# Shaping a minibinder against the toxin RelE

The target is RelE, the toxin of an addiction module from an unclassified Candidatus Omnitrophota bacterium.

Target sequence: MRYQLVFTSRAKKDLNRLPASLLDRFTKAFEQIARDPYCGKALKGELHNLFSYRMGDYRIIYQIEKNKVTVIVLKIGHRKDVYK

Starting binder, 94 residues: MAEEITEKELKKLAKRFLKRLAKKHGVSYSDLKDEKVRKKIAKKLTEEEKENIEAFLDILDPYSSPKDKGKFILRALLYGDKEAERIQKKLEKQ

In silico complex, binder last:
């Protein structure tokens, strides 16, 4: 069963800032998440119900709404760029 | 429209996590503002606790509210006070 992806305002900003050279990789990552959203790492504690998908130095943070067959993409980040 | 988690809500969840972490280590949330307390707790962090801190730092927007105490405490627990100070100062300049 394929999930629909919905992007928050934050995630849309993150998506628009991605290098063009990485677009194909992110497309494949989103397609994998859409086909099997449980392929990401389930976060624990206060962040339960959230998932993290690692793609190199980037992370896609998302939520699964199983009843709506929908993945909500919350954030796409490259943590090392913040600290350089 | 899909439910969106705001930065304000994420900061609330981070504060809740820090309160729980403080309680586990026998201190209060306000005690985490003390460098000596942060250093003691950092030495005792479990791998799960470190992973939770990393997850919060990944999801929180570093450029929003760069002086937020919760973000500073999370960085200080994971990287140490000197590195947390350096990161905060760098973010404040952007």
């Amino acid at each position: 069963m394929r999930y629909q992806l919905v992007f928050t305002s934050r995630a849309k900003k993150d998506l628009n800032r991605l290098p063009a050279s990485l677009l194909d990789r992110f497309t494949k990552a989103f397609e994998q998440i859409a086909r099997d959203p449980y392929c990401g790492k389930a976060l624990k504690g206060e962040l339960h119900n959230l998932f993290s998908y690692r793609m190199g130095d980037y992370r896609i943070i998302y939520q699964i709404e199983k009843n709506k067959v929908t993945v909500i993409v919350l954030k796409i980040g490259h943590r090392k760029d913040v600290y350089k | 429209m899909a439910e969106e988690i705001t930065e304000k809500e994420l900061k609330k969840l981070a504060k809740r996590f820090l309160k729980r972490l403080a309680k586990k280590h026998g201190v209060s949330y306000s005690d985490l503002k003390d460098e000596k307390v942060r250093k003691k707790i950092a030495k005792k962090l479990t791998e799960e606790e470190k992973e939770n801190i990393e997850a919060f730092l990944d999801i929180l927007d570093p450029y929003s509210s760069p002086k937020d105490k919760g973000k500073f405490i999370l960085r200080a627990l994971l990287y140490g006070d000197k590195e947390a100070e350096r990161i905060q100062k760098k973010l404040e300049k952007q």

The target's site combines greasy strand residues (Ile61, Ile72, Leu74), charged and nonpolar loop residues (Lys41, Lys44, Glu46, Leu47), and the chain's end (Val82, Tyr83, Lys84). All structures and outcomes here are computed, with nothing measured in a lab. Below, residues are the binder's unless marked as the target's.

## Candidate 1

Q: Phe17 rests against target Glu46, and Glu51 forms a salt bridge with target Lys41. What do F17L and E51A do?

A: The candidate scores far below the start, with no reliable placement on the target. Losing the ring, the charge pair or both could be responsible.

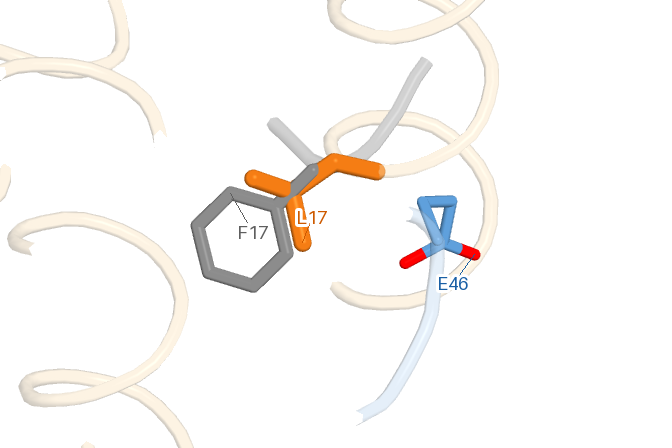
F17L beside target Glu46, with the old side chain gray, the new one orange and target residues blue. The close-ups each come from a single predicted structure, whose polar contacts are dashed; the description keeps to bonds found in a majority of the models.

## Candidate 2

Q: Phe56 touches target Leu47, while Lys90 hydrogen-bonds to the backbone of target Lys84. How do F56N and K90G fare?

A: Predicted binding is far weaker, and no convincing complex forms. Polar asparagine probably suits a leucine neighbor poorly, and glycine has no side chain to offer.

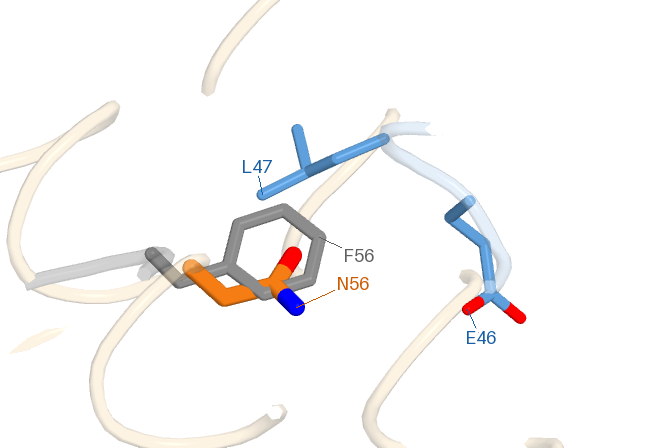
F56N, overlaid on the earlier pose, near target Glu46 and Leu47.

## Candidate 3

Q: Arg16 and Phe17, in helix 1, both lean on target Glu46. What about R16L and F17H?

A: This pair scores far below the start, and its placement is uncertain. The glutamate may prefer the original positive charge and phenyl ring beside it.

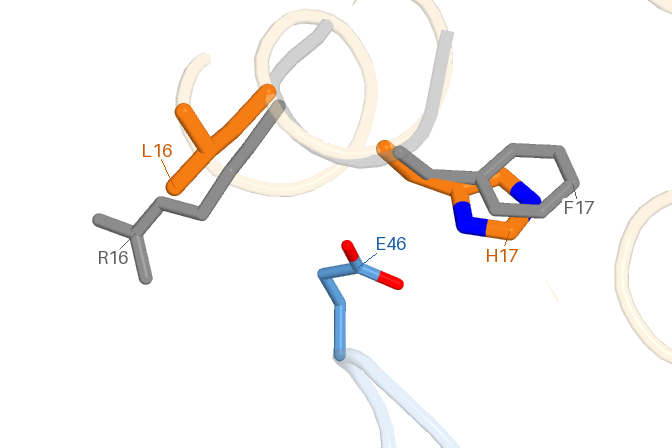
R16L and F17H, overlaid on the earlier pose, near target Glu46.

## Candidate 4

Q: Phe56 meets target Leu47; Tyr79 touches target Tyr83 and hydrogen-bonds to target Arg79. What follows from F56L and Y79L?

A: The design is predicted to bind far more weakly. No dependable pose emerges, perhaps because leucines cannot cover the surface that two aromatic rings do.

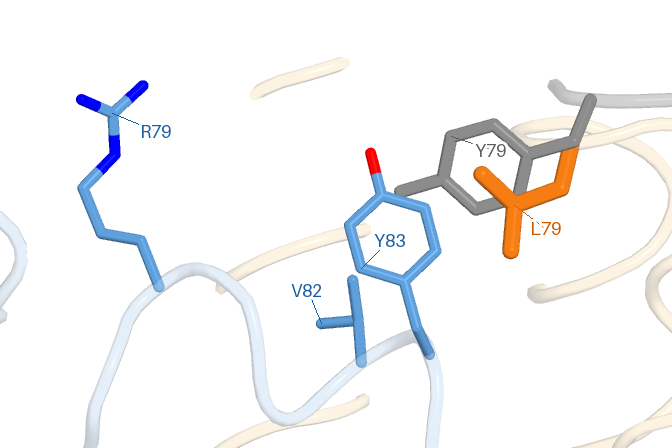
Y79L with target Arg79, Val82 and Tyr83.

## Candidate 5

Q: Loop residue Pro62 contacts target Val82, and Arg75 grazes target Tyr83. How do P62I and R75L compare?

A: They score below the start. Ile62 lies against target Arg10 and Lys75 instead, suggesting that proline helps direct this loop toward the target's end.

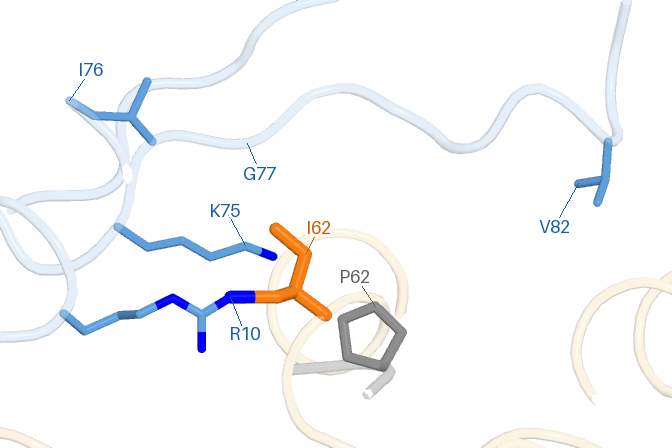
P62I among target Arg10, Lys75 and Val82.

## Candidate 6

Q: Glu4 touches target Thr8 and bonds to target Ser9's backbone; Glu48 contacts target Lys44. What do E4P and E48D bring?

A: The candidate is predicted to bind more tightly and becomes the current lead. Pro4 sits against target Thr8 and Ile72, and the backbones of Glu3 and Ile5 hydrogen-bond to target Gln63. Asp48 hardly reaches target Lys44. Proline plausibly stiffens the binder's opening loop in a useful shape, though neither change is tested alone.

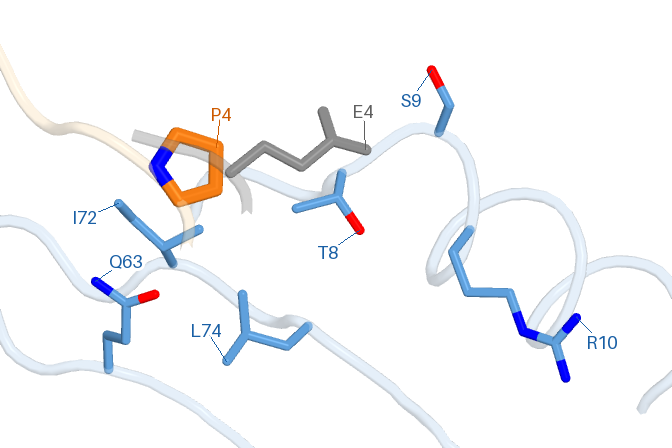
E4P near target Thr8, Ser9, Gln63 and Ile72.

## Candidate 7

Q: Pro4 meets target Thr8 and Ile72; Ile87, in helix 6, meets target Tyr83. What happens with P4R and I87P?

A: The result falls far below the current lead. Neither new residue holds a contact, and the bonds to target Gln63 disappear. Arginine may unsettle the loop, while proline may distort the helix.

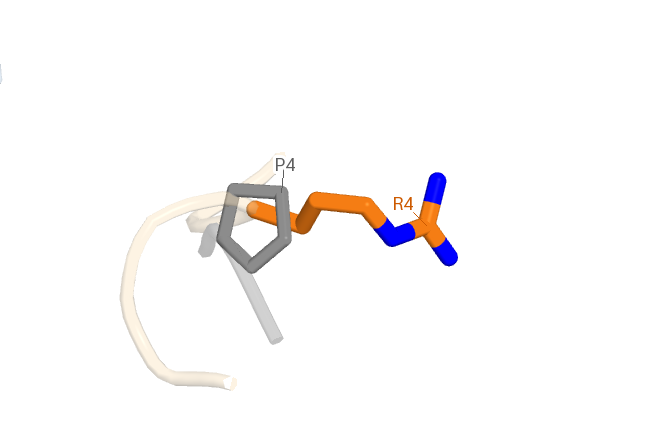
P4R, with the old binder overlaid on the new pose and no target residue close enough to draw.

## Candidate 8

Q: Pro4 lies on target Thr8 and Ile72, and Leu57 brushes target Tyr83. How do P4Y and L57F perform?

A: Weaker binding is predicted. Tyr4 additionally reaches target Leu74, and Phe57 meets target Val82 and Lys84, but Tyr79 leaves target Tyr83. The bulkier rings may displace existing contacts.

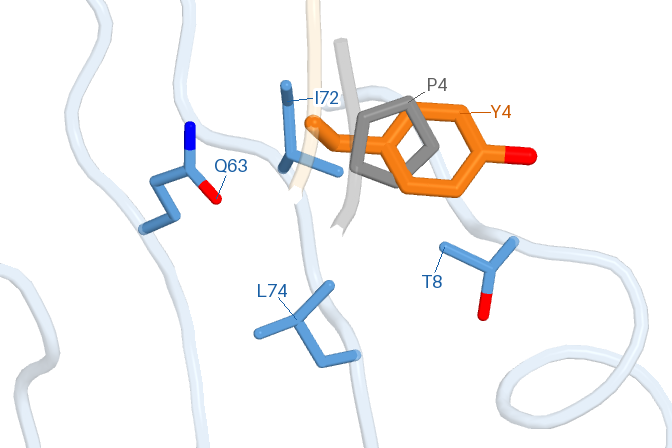
P4Y with target Thr8, Gln63, Ile72 and Leu74.

## Candidate 9

Q: With Pro4 on target Thr8 and Ile72, and Glu54 just reaching target Arg79, what do P4V and E54G do?

A: They score below the current lead. Val4 keeps only target Thr8, Ile5 loses its bond to target Gln63, and Gly54 has no stable contact. Both changes probably add unhelpful flexibility.

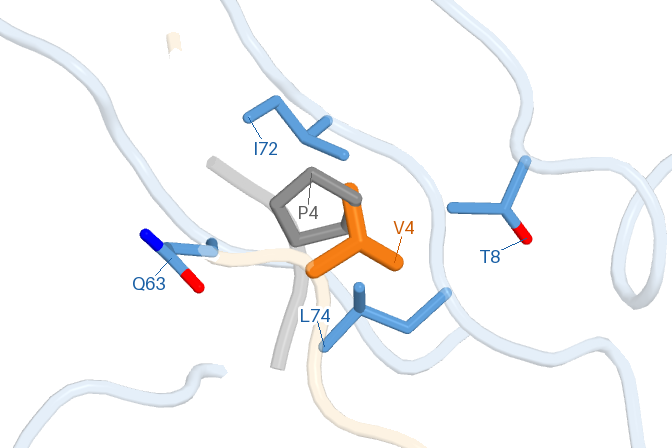
P4V beside target Thr8, Gln63 and Ile72.

## Candidate 10

Q: Asp61 pairs with target Arg10, and Pro62 touches target Val82. What comes of D61Y and P62L?

A: This candidate is predicted to bind more weakly. Tyr61 rests on target Arg10 without a salt bridge, and Leu62 shifts to target Lys84. Lost charge pairing or altered loop shape could explain it.

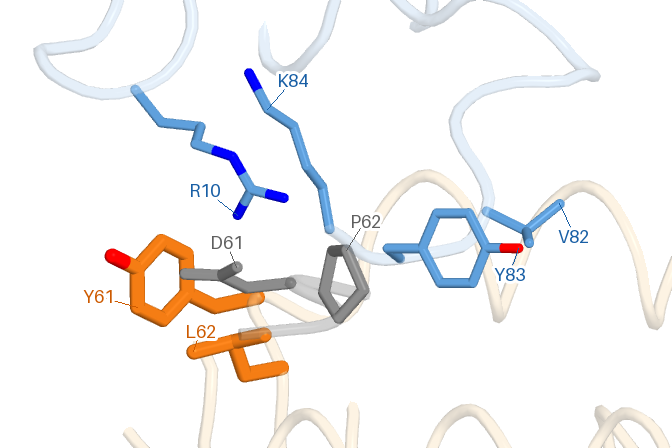
D61Y and P62L near target Arg10, Val82 and Lys84.

## Candidate 11

Q: Leu13 contacts target Glu46, and Phe56 contacts target Leu47. Where do L13M and F56L land?

A: They score below the current lead. Both new residues touch target Leu47, but Asp58 and Ile59 lose contacts with target Lys75 and Leu74, respectively. Repacking may shift helix 4.

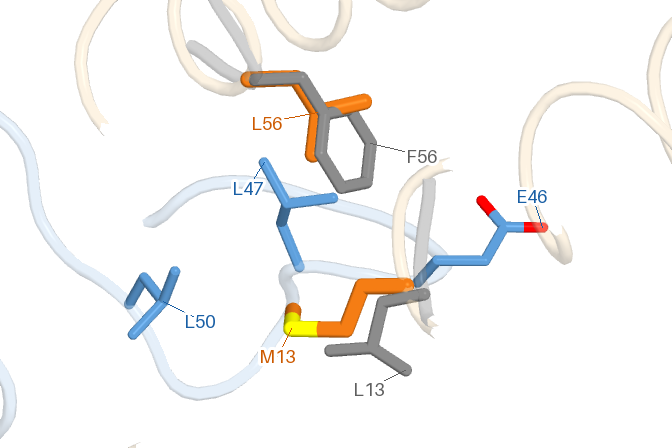
L13M and F56L with target Glu46, Leu47 and Leu50.

## Candidate 12

Q: Glu51 pairs with target Lys41, while Arg75 skims target Tyr83. What is the effect of E51A and R75Y?

A: Modelled binding weakens. Ala51 still touches target Lys41, whose salt bridge passes to Asp48, and Tyr75 meets target Val82. Helix 4 loses contacts with target Leu43, Leu74 and Lys75, which may outweigh those gains.

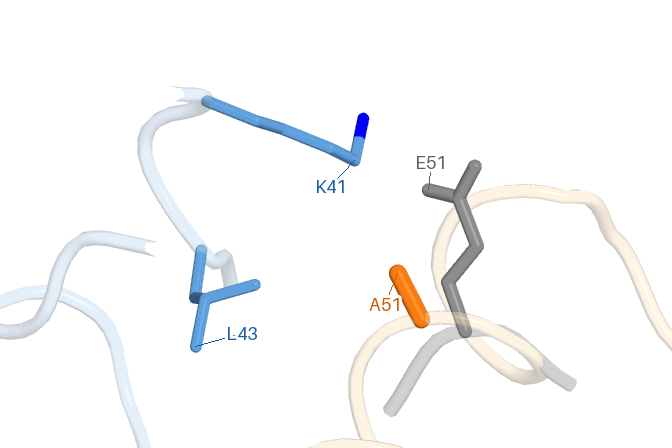
E51A beside target Lys41 and Leu43.

## Candidate 13

Q: Phe17 touches target Glu46; Asp58 lies against target Arg59, its backbone bonding to target Lys75. How do F17K and D58W fare?

A: They score far below the current lead, with no trustworthy pose. Tryptophan may crowd a basic patch suited to a small acid, and lysine may not replace the ring's packing.

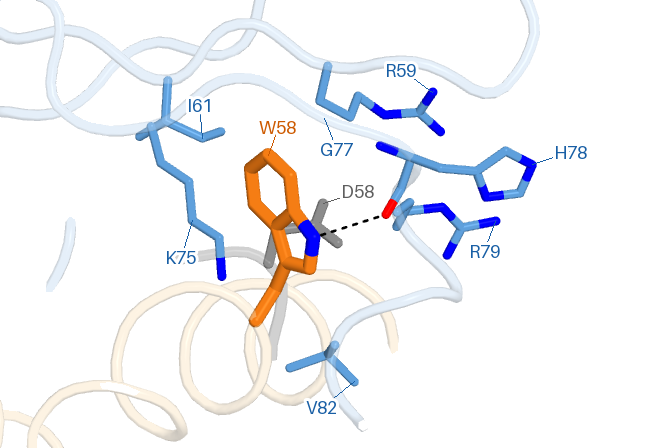
D58W among target Arg59, Ile61, Lys75 and Arg79.

## Candidate 14

Q: Arg16 touches target Glu46, and Arg20 forms a salt bridge with it. What do R16Q and R20N yield?

A: The pair is predicted to bind more weakly. Gln16 keeps the contact and Asn20 makes a hydrogen bond, but neutral amides likely attract the glutamate less than arginines do.

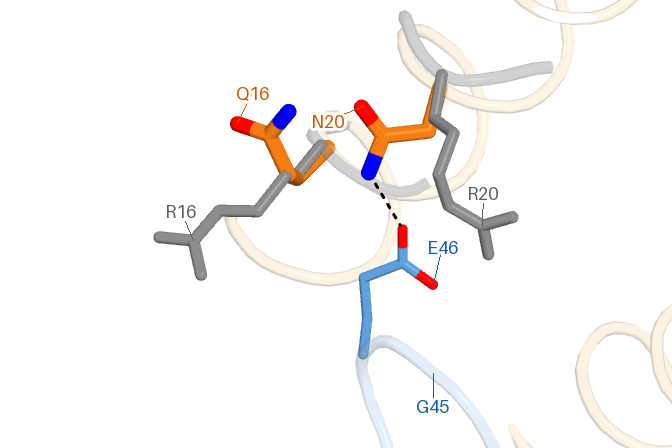
R16Q and R20N near target Gly45 and Glu46.

## Candidate 15

Q: Pro4 contacts target Thr8 and Ile72; Asp58 contacts target Arg59 and Lys75. What about P4E and D58E?

A: The candidate scores below the current lead. Glu58 gains a salt bridge to target Arg59, but Glu4 touches only target Thr8 and the bonds to target Gln63 vanish. This fits the idea that proline organizes the opening loop.

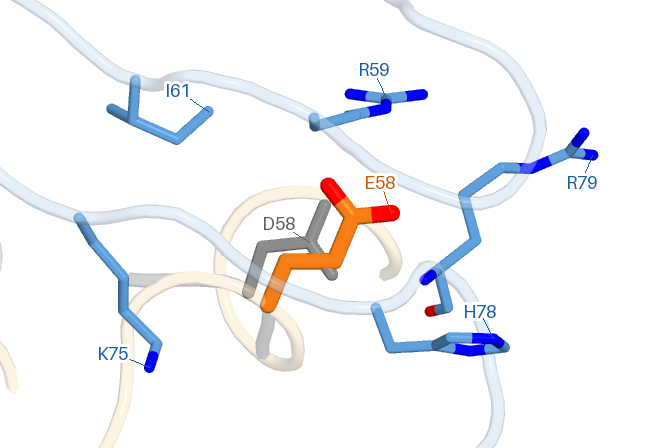
D58E with target Arg59, Lys75 and Arg79.

## Candidate 16

Q: Ala2 touches target Glu65 and Ile72; Ile59 touches target Ile61 and Leu74. What follows from A2S and I59V?

A: Tighter binding is predicted, making this the current lead. Ser2 hydrogen-bonds to target Glu65, Val59 nestles against target Leu47, Leu50 and Ile61, and Leu60's backbone bonds to target Lys75. The new hydroxyl, a better fit for valine, or both may help.

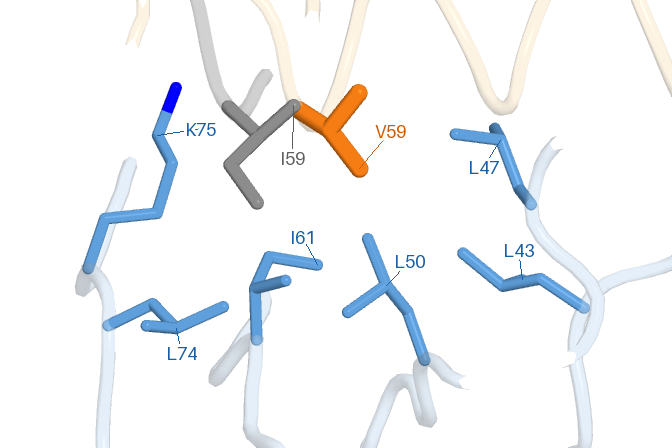
I59V among target Leu47, Leu50, Ile61 and Leu74.

## Candidate 17

Q: Phe17 leans on target Glu46, and Leu57 grazes target Tyr83. How do F17L and L57I compare?

A: They score far below the current lead. Both keep their partners, though Val59 leaves target Leu47 and Leu60 loses its bond to target Lys75. The contacts do not readily explain so large a drop.

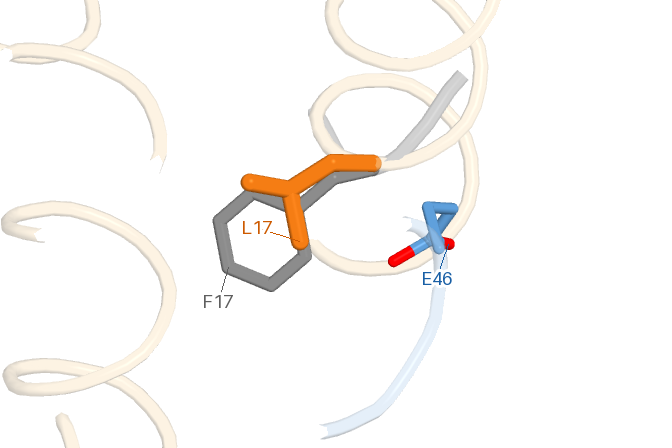
F17L next to target Glu46.

## Candidate 18

Q: Asp61 pairs with target Arg10, and Ile87 rests on target Tyr83. What happens with D61W and I87W?

A: Binding is expected to weaken. Trp61 touches target Arg10 without charge pairing, and Trp87 bonds to target Val82's backbone. Arg86 and Lys90 lose their hydrogen bonds to the target's end, possibly displaced by the added bulk.

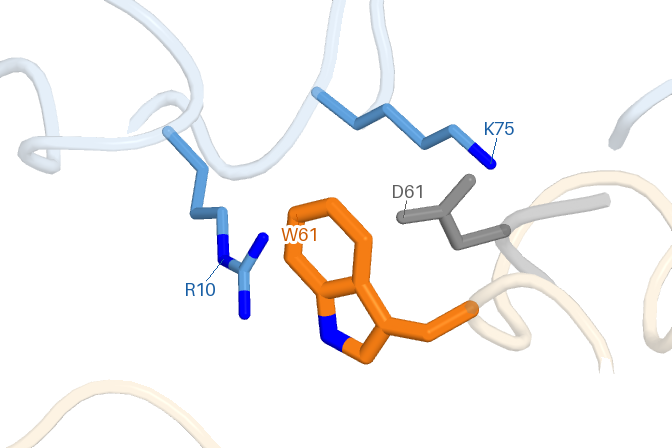
D61W beside target Arg10 and Lys75.

## Candidate 19

Q: Lys11 makes no lasting target contact, and Ala55 touches target Leu43. What do K11E and A55Q do?

A: This candidate scores above the current lead and replaces it. Gln55 keeps target Leu43, reaches target Lys44 and hydrogen-bonds to its backbone, while Asp48, Glu51 and Asn52 gather around that lysine. This network is a plausible cause, although Glu11, still without a steady contact, could contribute indirectly.

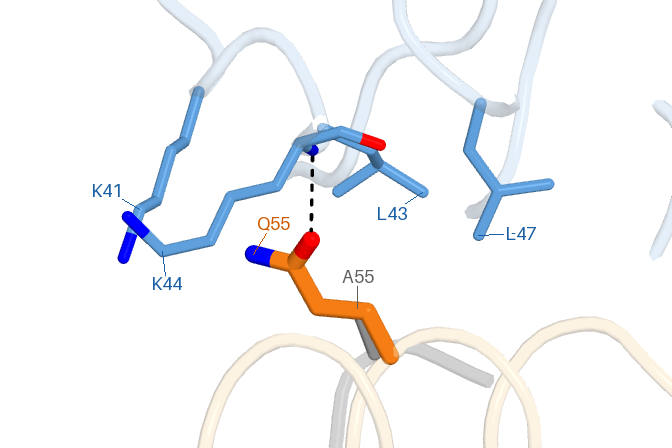
A55Q with target Lys41, Leu43, Lys44 and Leu47.

## What this target wants

Candidate 19 is the best overall. It carries A2S, E4P, K11E, E48D, A55Q and I59V, and scores far above the start, with a confidently predicted interface.

Final binder: MSEPITEKELEKLAKRFLKRLAKKHGVSYSDLKDEKVRKKIAKKLTEDEKENIEQFLDVLDPYSSPKDKGKFILRALLYGDKEAERIQKKLEKQ

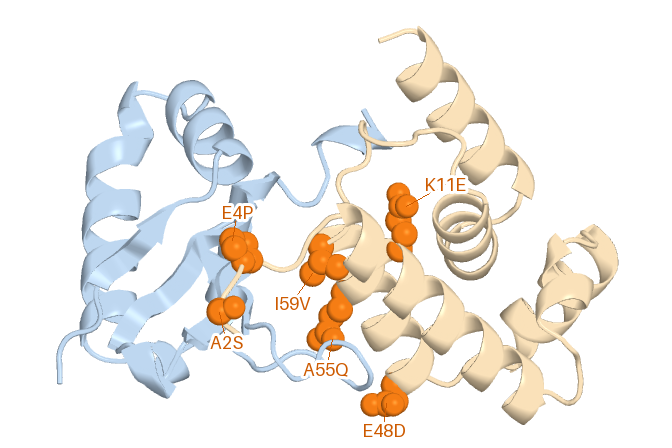
The final complex, with the target pale blue, the binder pale orange and changed side chains as orange spheres.

The predictions favor a helix 4 that matches the site's mixed chemistry: acids at 48 and 51 and glutamine at 55 around target Lys41 and Lys44, Phe56 and compact Val59 against the greasy patch at target Leu47, and small Asp58 beside target Lys75.

Around that core, they favor Pro4, whose neighbors bond to target Gln63; Arg16, Phe17 and Arg20 around target Glu46; and Asp61 opposite target Arg10. Pro62, Tyr79 and Ile87 supply nonpolar surface to the target's end, while Arg86 and Lys90 bond to its backbone.

They disfavor replacing Pro4, Phe17 or Phe56, neutralizing the charge pairs, and placing large rings at 58, 61 or 87. Because every change comes paired with another, each single-position preference remains an inference.